The target is a bacterial YlxR family protein.

Target sequence: MPTRTCVGCRRARPAGELVRLAASGGVLAVDRHGRLGGRGVYLCPDPSCVRAALRRRGLFSAALRRRVAVPDADTLVAAVVGGAEAAPRETTMPCGRAAGEK

Starting nanobody (both chains are numbered sequentially, without an antibody scheme): QVQLVESGGGVVQAGGSLRLSCAASGSRFRNGVMAWYRQAPGNVRRLVAAISRSNDNTNYEDSVRGRFTISRDNAENTVSLQMNSLKPEDTAIYYCNVPDVLNPNPDQYHSWGQGTQVTVSS

This is the structural model for those sequences.
């Protein structure tokens, strides 16, 4: 599996552990299925990595070599983190207390 | 659902100006990128300009950079496109939309509005 570097924290990780983003129609979009052509950028599915990347003005456009409009932080965090395998499961089981109900 | 209403189109002579407006409703407007697209006869719909919620992240098609200015009013839930120095090649139906960061195909966005026609005569 190829490695890619998270543009937020700058650590190299297997590409399968990262979320690919690319330009679509002049805007930044998550590309979970690899359907978007062209250059991609990669982020850990971690809010701190997403926010770190957003603090660097112009990072996504430079990395993609195409100008893109970038969603606000809360929207991009939700999109990048929402599919993460490390998603919050209900609390640990079975331990003698109620698990999260959701 | 997002509901989108474009207005402000018309006929203008080359070198003139127009201001387009789009009223948007729905929760995605508060958190999303708003964008203007245009479609000339016989062509696909293409991005003209996009702006983030904070107004500080914009993107313009190269052919309109310096002539068009996108802006948004978050209190009124509107996005506007000021078009100056208009050229006949700007003739098109103009549409607004809210690009979906999770669904990158514009054809799979929520329904488009009717658009507003801009015609620039020589």
């Amino acid at each position: 599996m190829p490695t890619r570097t998270c543009v937020g924290c700058r650590r190299a990780r297997p590409a399968g552990e990262l979320v690919r983003l690319a330009a679509s129609g002049g805007v930044l979009a998550v590309d979970r299925h690899g359907r978007l052509g062209g250059r991609g950028v990669y982020l850990c599915p971690d809010p701190s990595c997403v926010r770190a990347a957003l603090r660097r003005r112009g990072l996504f456009s430079a990395a993609l070599r195409r100008r893109v409009a970038v969603p606000d932080a809360d929207t991009l965090v939700a999109a990048v983190v929402g599919g993460a395998e490390a998603a919050p499961r209900e609390t640990t089981m079975p331990c003698g207390r109620a698990a999260g109900e959701k | 659902q997002v509901q989108l209403v474009e207005s402000g189109g018309g006929v203008v002579q080359a070198g003139g100006s127009l201001r387009l407006s789009c009223a948007a409703s729905g929760s995605r407007f508060r958190n999303g990128v708003m964008a203007w697209y245009r479609q000339a006869p016989g062509n696909v719909r293409r991005l003209v300009a996009a702006i983030s919620r904070s107004n500080d992240n914009t993107n313009y098609e190269d052919s309109v950079r310096g002539r068009f200015t996108i802006s948004r009013d978050n209190a009124e839930n509107t996005v506007s496109l000021q078009m100056n120095s208009l050229k006949p090649e700007d003739t098109a139906i103009y549409y607004c939309n809210v690009p979906d960061v999770l669904n990158p195909n514009p054809d799979q966005y929520h329904s488009w509005g009717q658009g507003t026609q801009v015609t620039v005569s020589s």

All structures and outcomes here come from computed predictions of the interface, not from measurements of binding.

## Mutant 1: D56T, P99D

Binder D56 in CDR2 has no stable contact, while P99 in CDR3 rests on target V27. The mutant scores below the starting design and is dropped. It has no reliable pose, but one plausible cost is putting a charged aspartate against a hydrophobic valine.

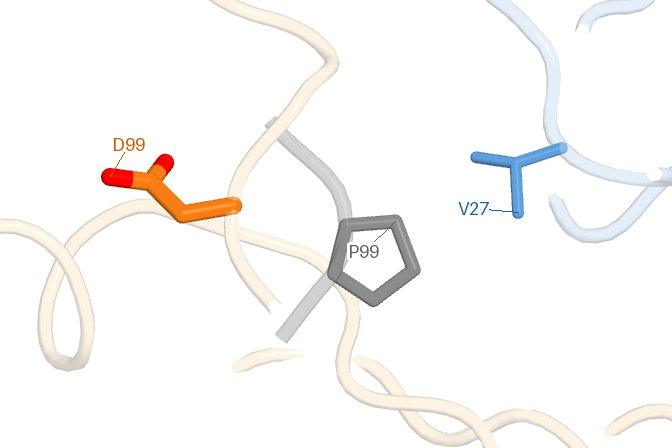
P99D beside target V27, with the old side chain gray, the new one orange and target residues blue. The close-ups each come from a single predicted structure, whose polar contacts are dashed; the text counts only contacts that most of the models share.

## Mutant 2: A50L, S54R

Both binder positions lie in CDR2, where A50 grazes target V27 and A69, and S54 grazes target D72. The pair is predicted to be harmful and is dropped. The binder cannot be placed with confidence, so any crowding by the larger side chains is conjecture.

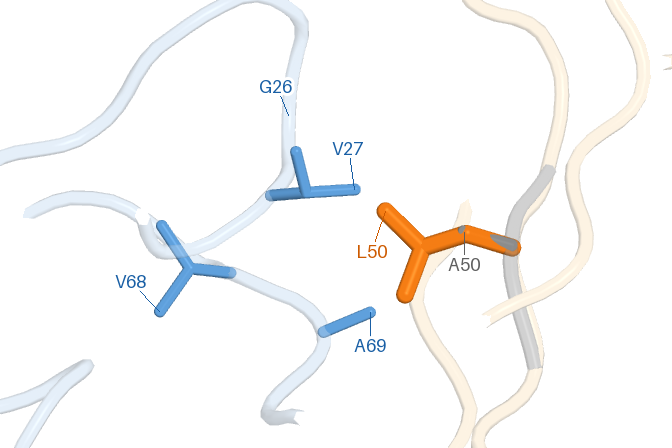
A50L near target G26, V27, V68 and A69.

## Mutant 3: N57S, V101I

Binder N57 in CDR2 lies against target V70. V101 in CDR3 contacts target A29, P71 and A79 and pairs backbones with target V30.

This mutant scores far above the start and becomes the best design so far. In a shifted pose, S57 adds a hydrogen bond to the target V70 backbone, and I101 keeps the valine's partners. Binder R53 gains a backbone hydrogen bond to target D72 and a salt bridge with target D74, though binder D56 now approaches the like-charged D72. A short hydroxyl side chain and fuller hydrophobic packing may both contribute.

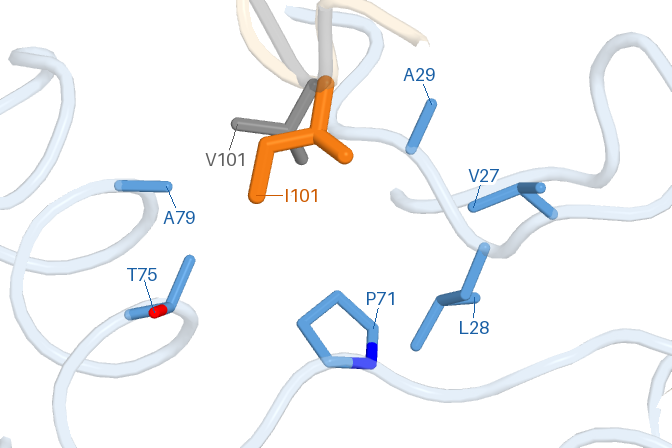
V101I among target V27, A29, P71 and A79.

## Mutant 4: R53L, I101K

Binder R53 forms salt bridges with target D72 and D74, and I101 sits among target A29, P71 and A79. The result falls far below the best design so far. No trustworthy pose emerges. Lysine probably suits that nonpolar patch poorly, though the removal of arginine's charge may also matter.

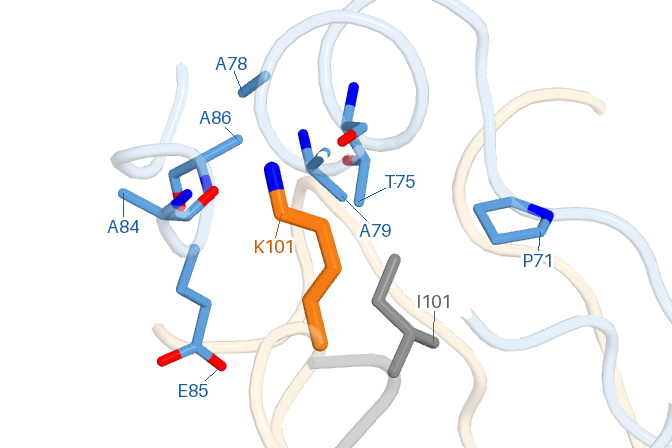
I101K near target P71, T75, A78 and A79.

## Mutant 5: R53T, S54D

Binder R53 pairs with target D72 and D74, while its neighbor S54 hydrogen-bonds to D72. Together the mutations are predicted to be very harmful. Neither new residue holds a contact, and as the pose moves, binder S57 loses its bond to target V70. Removing a positive charge and adding a negative one likely pushes CDR2 away from this acidic stretch.

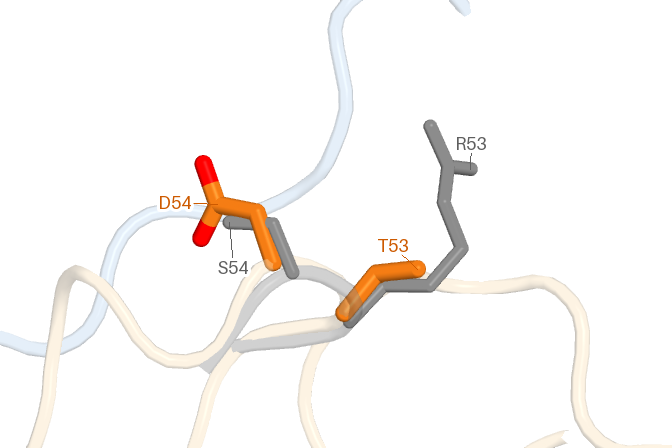
R53T and S54D, with no target residue close enough to be drawn.

## Mutant 6: R28K, S57D

Binder R28 in CDR1 only brushes target E90, whereas S57 lies against target V70 and bonds to its backbone. The mutant scores far below the best design so far. K28 has no lasting contact, D57 merely skims target R67, V68 and V70, and the shifted pose separates binder R53 from target D72. Aspartate is the likelier culprit, since it cannot replace serine as a side-chain hydrogen-bond donor.

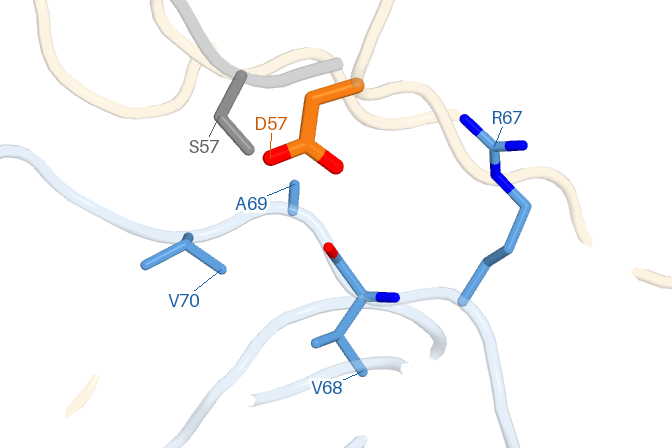
S57D beside target R67, V68, A69 and V70.

## Mutant 7: N59D, I101F, P104A

Binder N59 in CDR2 hydrogen-bonds to the backbones of target G26 and R67. I101 occupies the patch around target A29, P71 and A79, and P104 in CDR3 touches target S24, A29 and L36. A large drop in score follows, with no dependable pose. Losing an amide donor, adding a bulky ring and loosening the loop could each be responsible.

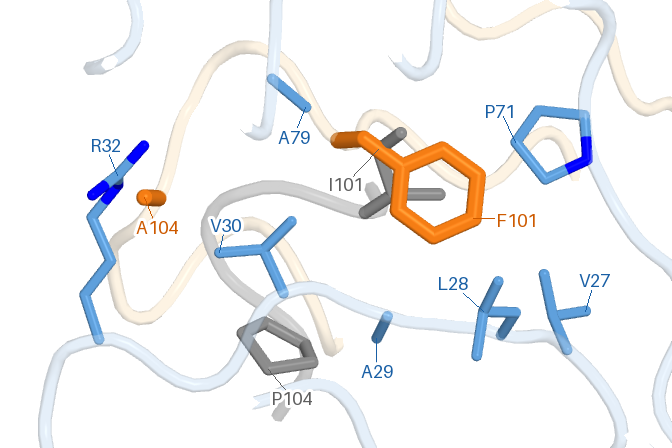
I101F and P104A near target A29, V30, R32, P71 and A79.

## Mutant 8: P99F, N103A

In the binder's CDR3, P99 touches only target V27, and N103 has no consistent partner. The pair is predicted to be helpful and is carried forward in the best design so far.

F99 spreads across target V27, L28 and A29, while A103 grazes target R32. The pose adjusts: binder I101 trades its backbone pairing with target V30 for packing, and binder L102 reaches target T75. Broader coverage of the hydrophobic strand by the ring is a likely reason, although neither mutation is tested alone.

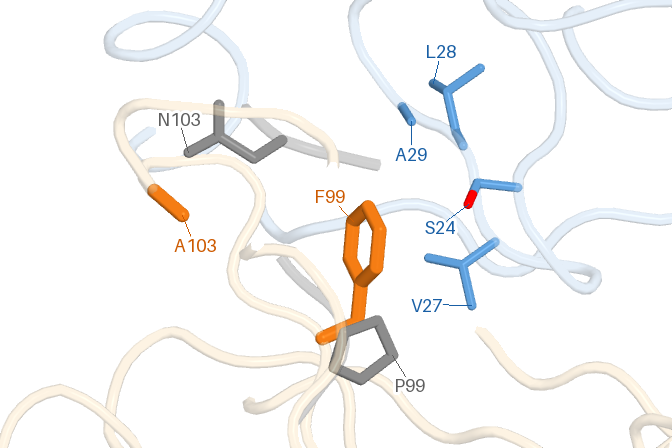
P99F and N103A, with target S24, V27, L28 and A29.

## Mutant 9: S57N, F99D

Binder S57 bonds to the target V70 backbone, and F99 covers target V27, L28 and A29. This combination lands far below the best design so far and yields no confident placement. It presumably gives up both the serine's bond and the ring's packing, while again putting a charge against the nonpolar strand.

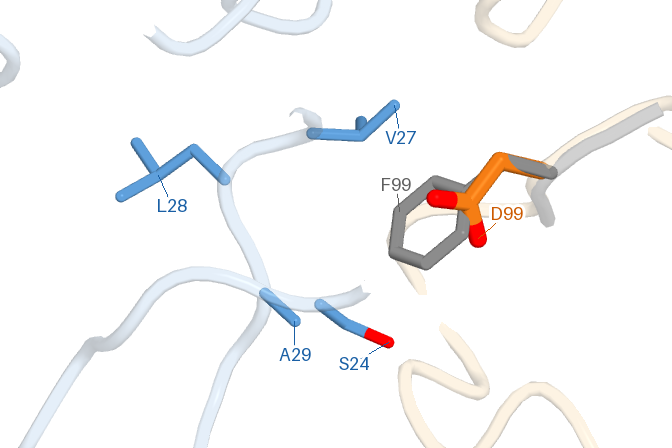
F99D over target S24, V27, L28 and A29.

## Mutant 10: R53E, I101G

Binder R53 has a salt bridge with target D72, and I101 contacts target A29, V30, P71 and A79. The changes are predicted to do great harm, and the pose is left uncertain. Glutamate would face a like charge, and glycine would leave the hydrophobic patch uncovered.

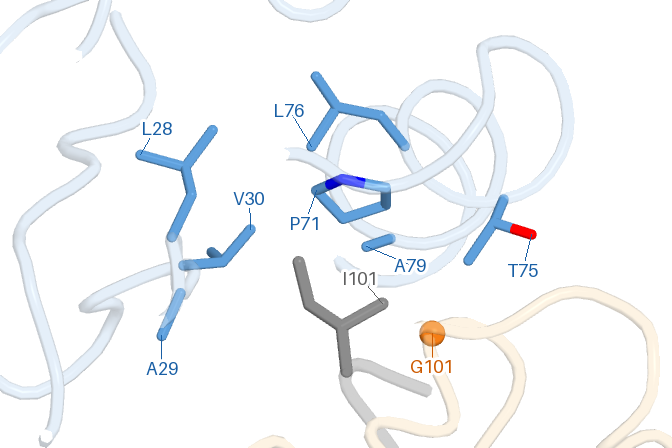
I101G among target A29, V30, P71 and A79.

## Mutant 11: V33I, R53Y, N55G

Binder V33 in CDR1 touches target V27 and P71. In CDR2, R53 pairs with target D72, and N55 has no regular contact. The mutant scores above the best design so far and replaces it, so all three mutations are kept.

I33 adds target A69 and V70 to the valine's partners. Y53 only skims target D72, G55 stays free, and binder S52 loses a hydrogen bond to D72. The extra hydrophobic packing may outweigh these losses, and the salt bridge is evidently dispensable in this combination.

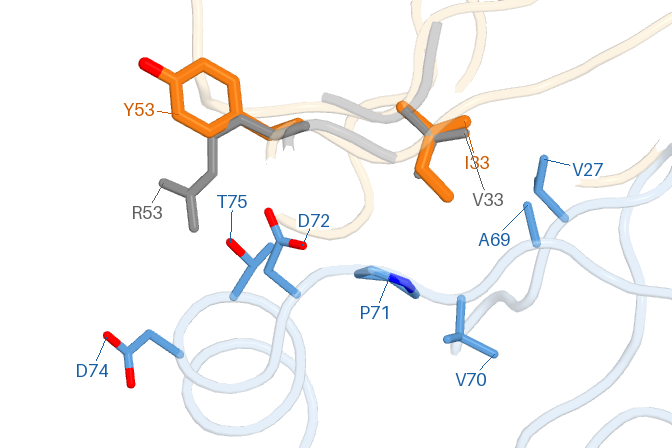
V33I and R53Y near target V27, A69, V70, P71 and D72.

## Mutant 12: I33F, S52Y

Binder I33 contacts target V27, A69, V70 and P71, while S52 in CDR2 lightly touches target V70 and D72. The score ends up far below that of the best design so far. F33 keeps the same partners, and Y52 meets target P71 and bonds to target D72 and T75. However, binder S54 loses its bonds to D72 and S57 its packing on V70, suggesting that the larger rings displace useful neighbors.

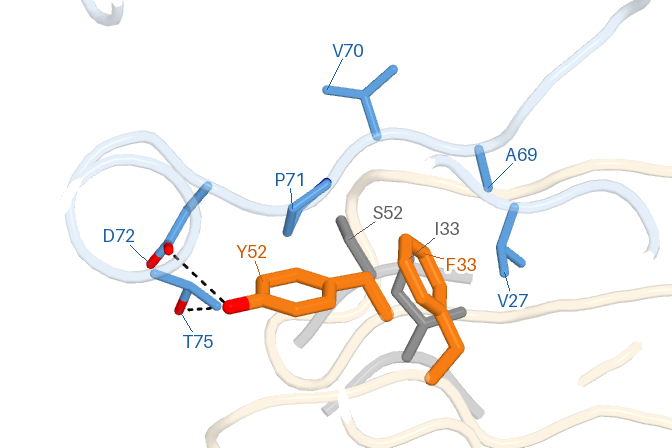
I33F and S52Y beside target V27, V70, P71, D72 and T75.

## Mutant 13: S54K, S57D

Binder S54 hydrogen-bonds to target D72 through both backbone and side chain, and S57 bonds to the target V70 backbone. Replacing both is predicted to be very harmful. K54 keeps the backbone bond and lies against D72 without a salt bridge, while D57 retains the same kinds of contact with V70. One lost side-chain bond hardly explains so large a drop, though partly burying aspartate may add a cost.

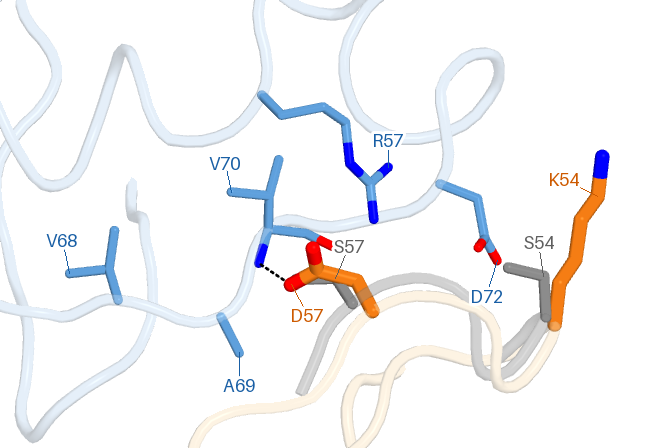
S57D and S54K near target A69, V70 and D72.

## Mutant 14: F99Y, Q108E, Y109L

In the binder's CDR3, F99 covers target V27, L28 and A29, Q108 has no stable contact, and Y109 touches target A29 and bonds to the target V30 backbone. The set is predicted to be harmless, scoring about level with the best design so far, which stays in place.

Y99 preserves the packing and adds a bond to the target L28 backbone, and binder S52 regains its bond to target D72. E108 and L109 hold no contacts, and binder I101 leaves target A29. Gains and losses may cancel.

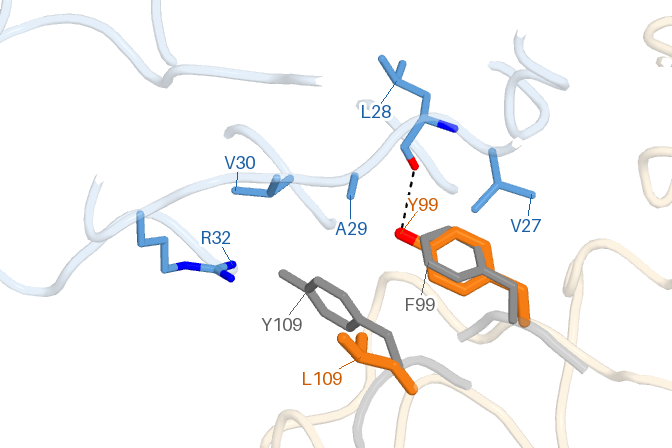
F99Y and Y109L along target V27, L28, A29 and V30.

## Mutant 15: F99W, L102V

Binder F99 lies on target V27, L28 and A29, and L102 in CDR3 meets T75, A78 and A79 on a target helix. This mutant scores far below the best design so far. In the altered pose, W99 swaps target L28 for S24, V102 reaches only A79, and binder I101 and Y109 both come off A29. Tryptophan may be too large for the strand, and valine too short for the helix.

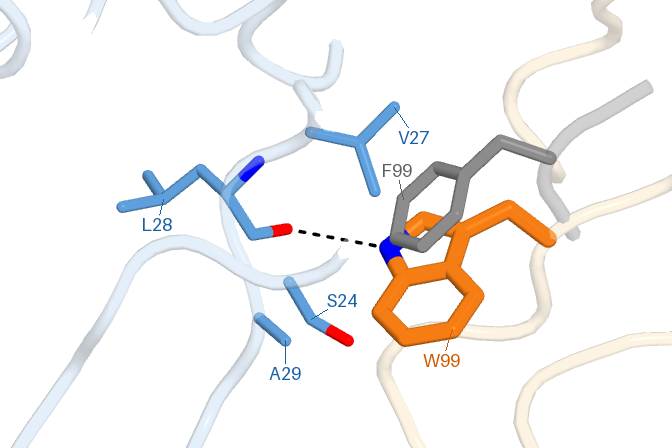
F99W over target S24, V27, L28 and A29.

## Mutant 16: S52H, S54D

Binder S52 is in slight contact with target V70 and D72, and S54 hydrogen-bonds to D72. The prediction is strongly harmful. H52 bonds to the target V70 backbone and meets P71, but D54 has no steady partner. The binder shifts, and despite new CDR3 contacts, its I33 loses target V27 and V70 and its S57 loses the V70 bond. Repulsion between D54 and target D72 would fit mutant 5 too.

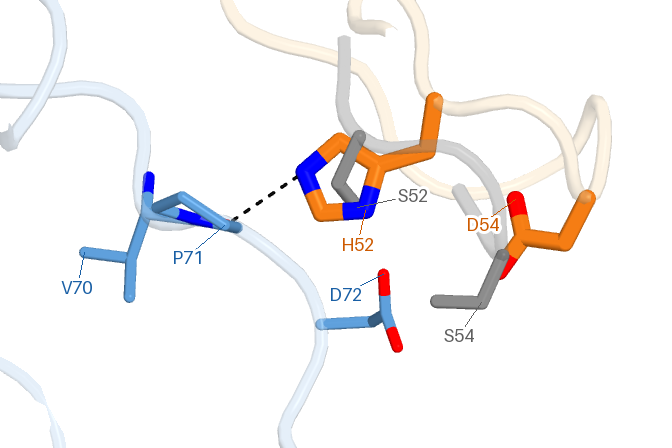
S52H and S54D near target V70, P71 and D72.

## Mutant 17: N59W, F99Y, A103D

Binder N59 bonds to the backbones of target G26 and R67, F99 spans target V27, L28 and A29, and A103 brushes target R32. The trio scores far below the best design so far.

W59 lies against target G26, R67 and A69 without those bonds, and D103 has no stable contact. In the shifted pose, Y99 bonds to the target S24 and V27 backbones but packs only against V27. Since Y99 is tolerated in mutant 14, suspicion falls mainly on N59W.

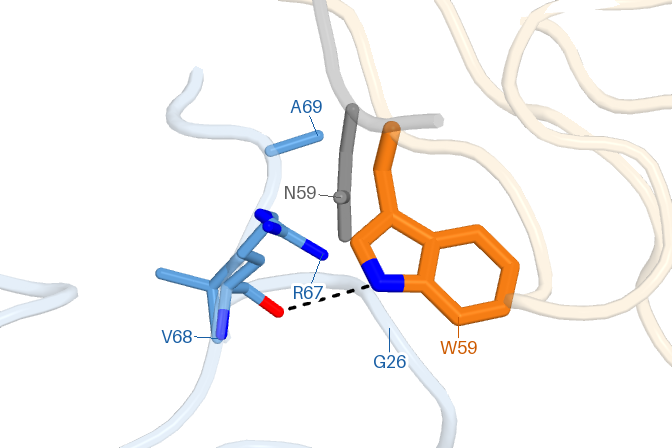
N59W beside target G26, R67, V68 and A69.

## Mutant 18: S52G, F99I

Binder S52 grazes target V70 and D72, while F99 covers target V27, L28 and A29. These mutations are predicted to be very harmful, and no credible pose is found. Isoleucine may not reproduce the flat ring's coverage, and glycine may make CDR2 too flexible.

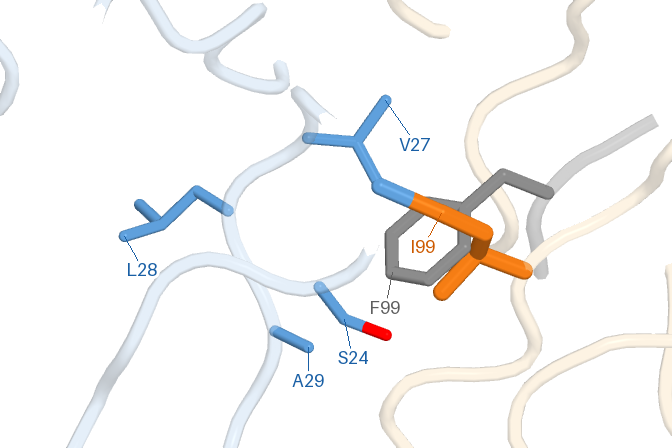
F99I over target S24, V27, L28 and A29.

## What the predictions favor

Mutant 11 is the best design overall, scoring far above the start with a confidently predicted interface. It carries V33I, R53Y, N55G, N57S, P99F, V101I and N103A.

Final sequence: QVQLVESGGGVVQAGGSLRLSCAASGSRFRNGIMAWYRQAPGNVRRLVAAISYSGDSTNYEDSVRGRFTISRDNAENTVSLQMNSLKPEDTAIYYCNVFDILAPNPDQYHSWGQGTQVTVSS

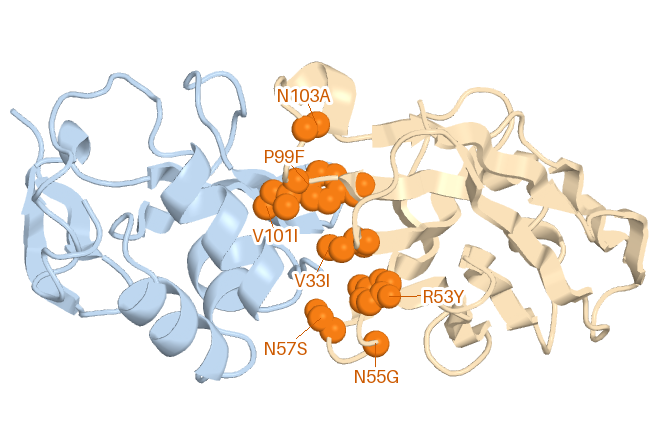
The final complex, with the target pale blue, the binder pale orange and side chains that differ from the start as orange spheres.

Because every mutant combines mutations, the preferences at single positions are inferred. The predictions favor a hydrophobic core, with binder F99 (or possibly tyrosine) across target V27 to A29, I33 against target V27 and A69 to P71, I101 between the strand and target P71 and A79, and L102 on the helix.

Along the target's R67 to D72 loop, they favor small, neutral hydrogen-bonding side chains on the binder: S54 for target D72, S57 for the V70 backbone, and N59 for the G26 and R67 backbones. A salt bridge from binder position 53 appears optional.

The predictions argue against charges at binder positions 99 and 101, and against new acidic residues at 53, 54, 57 and 59. They also disfavor extra bulk at 52, phenylalanine at 33 or 101, and tryptophan at 59 or 99.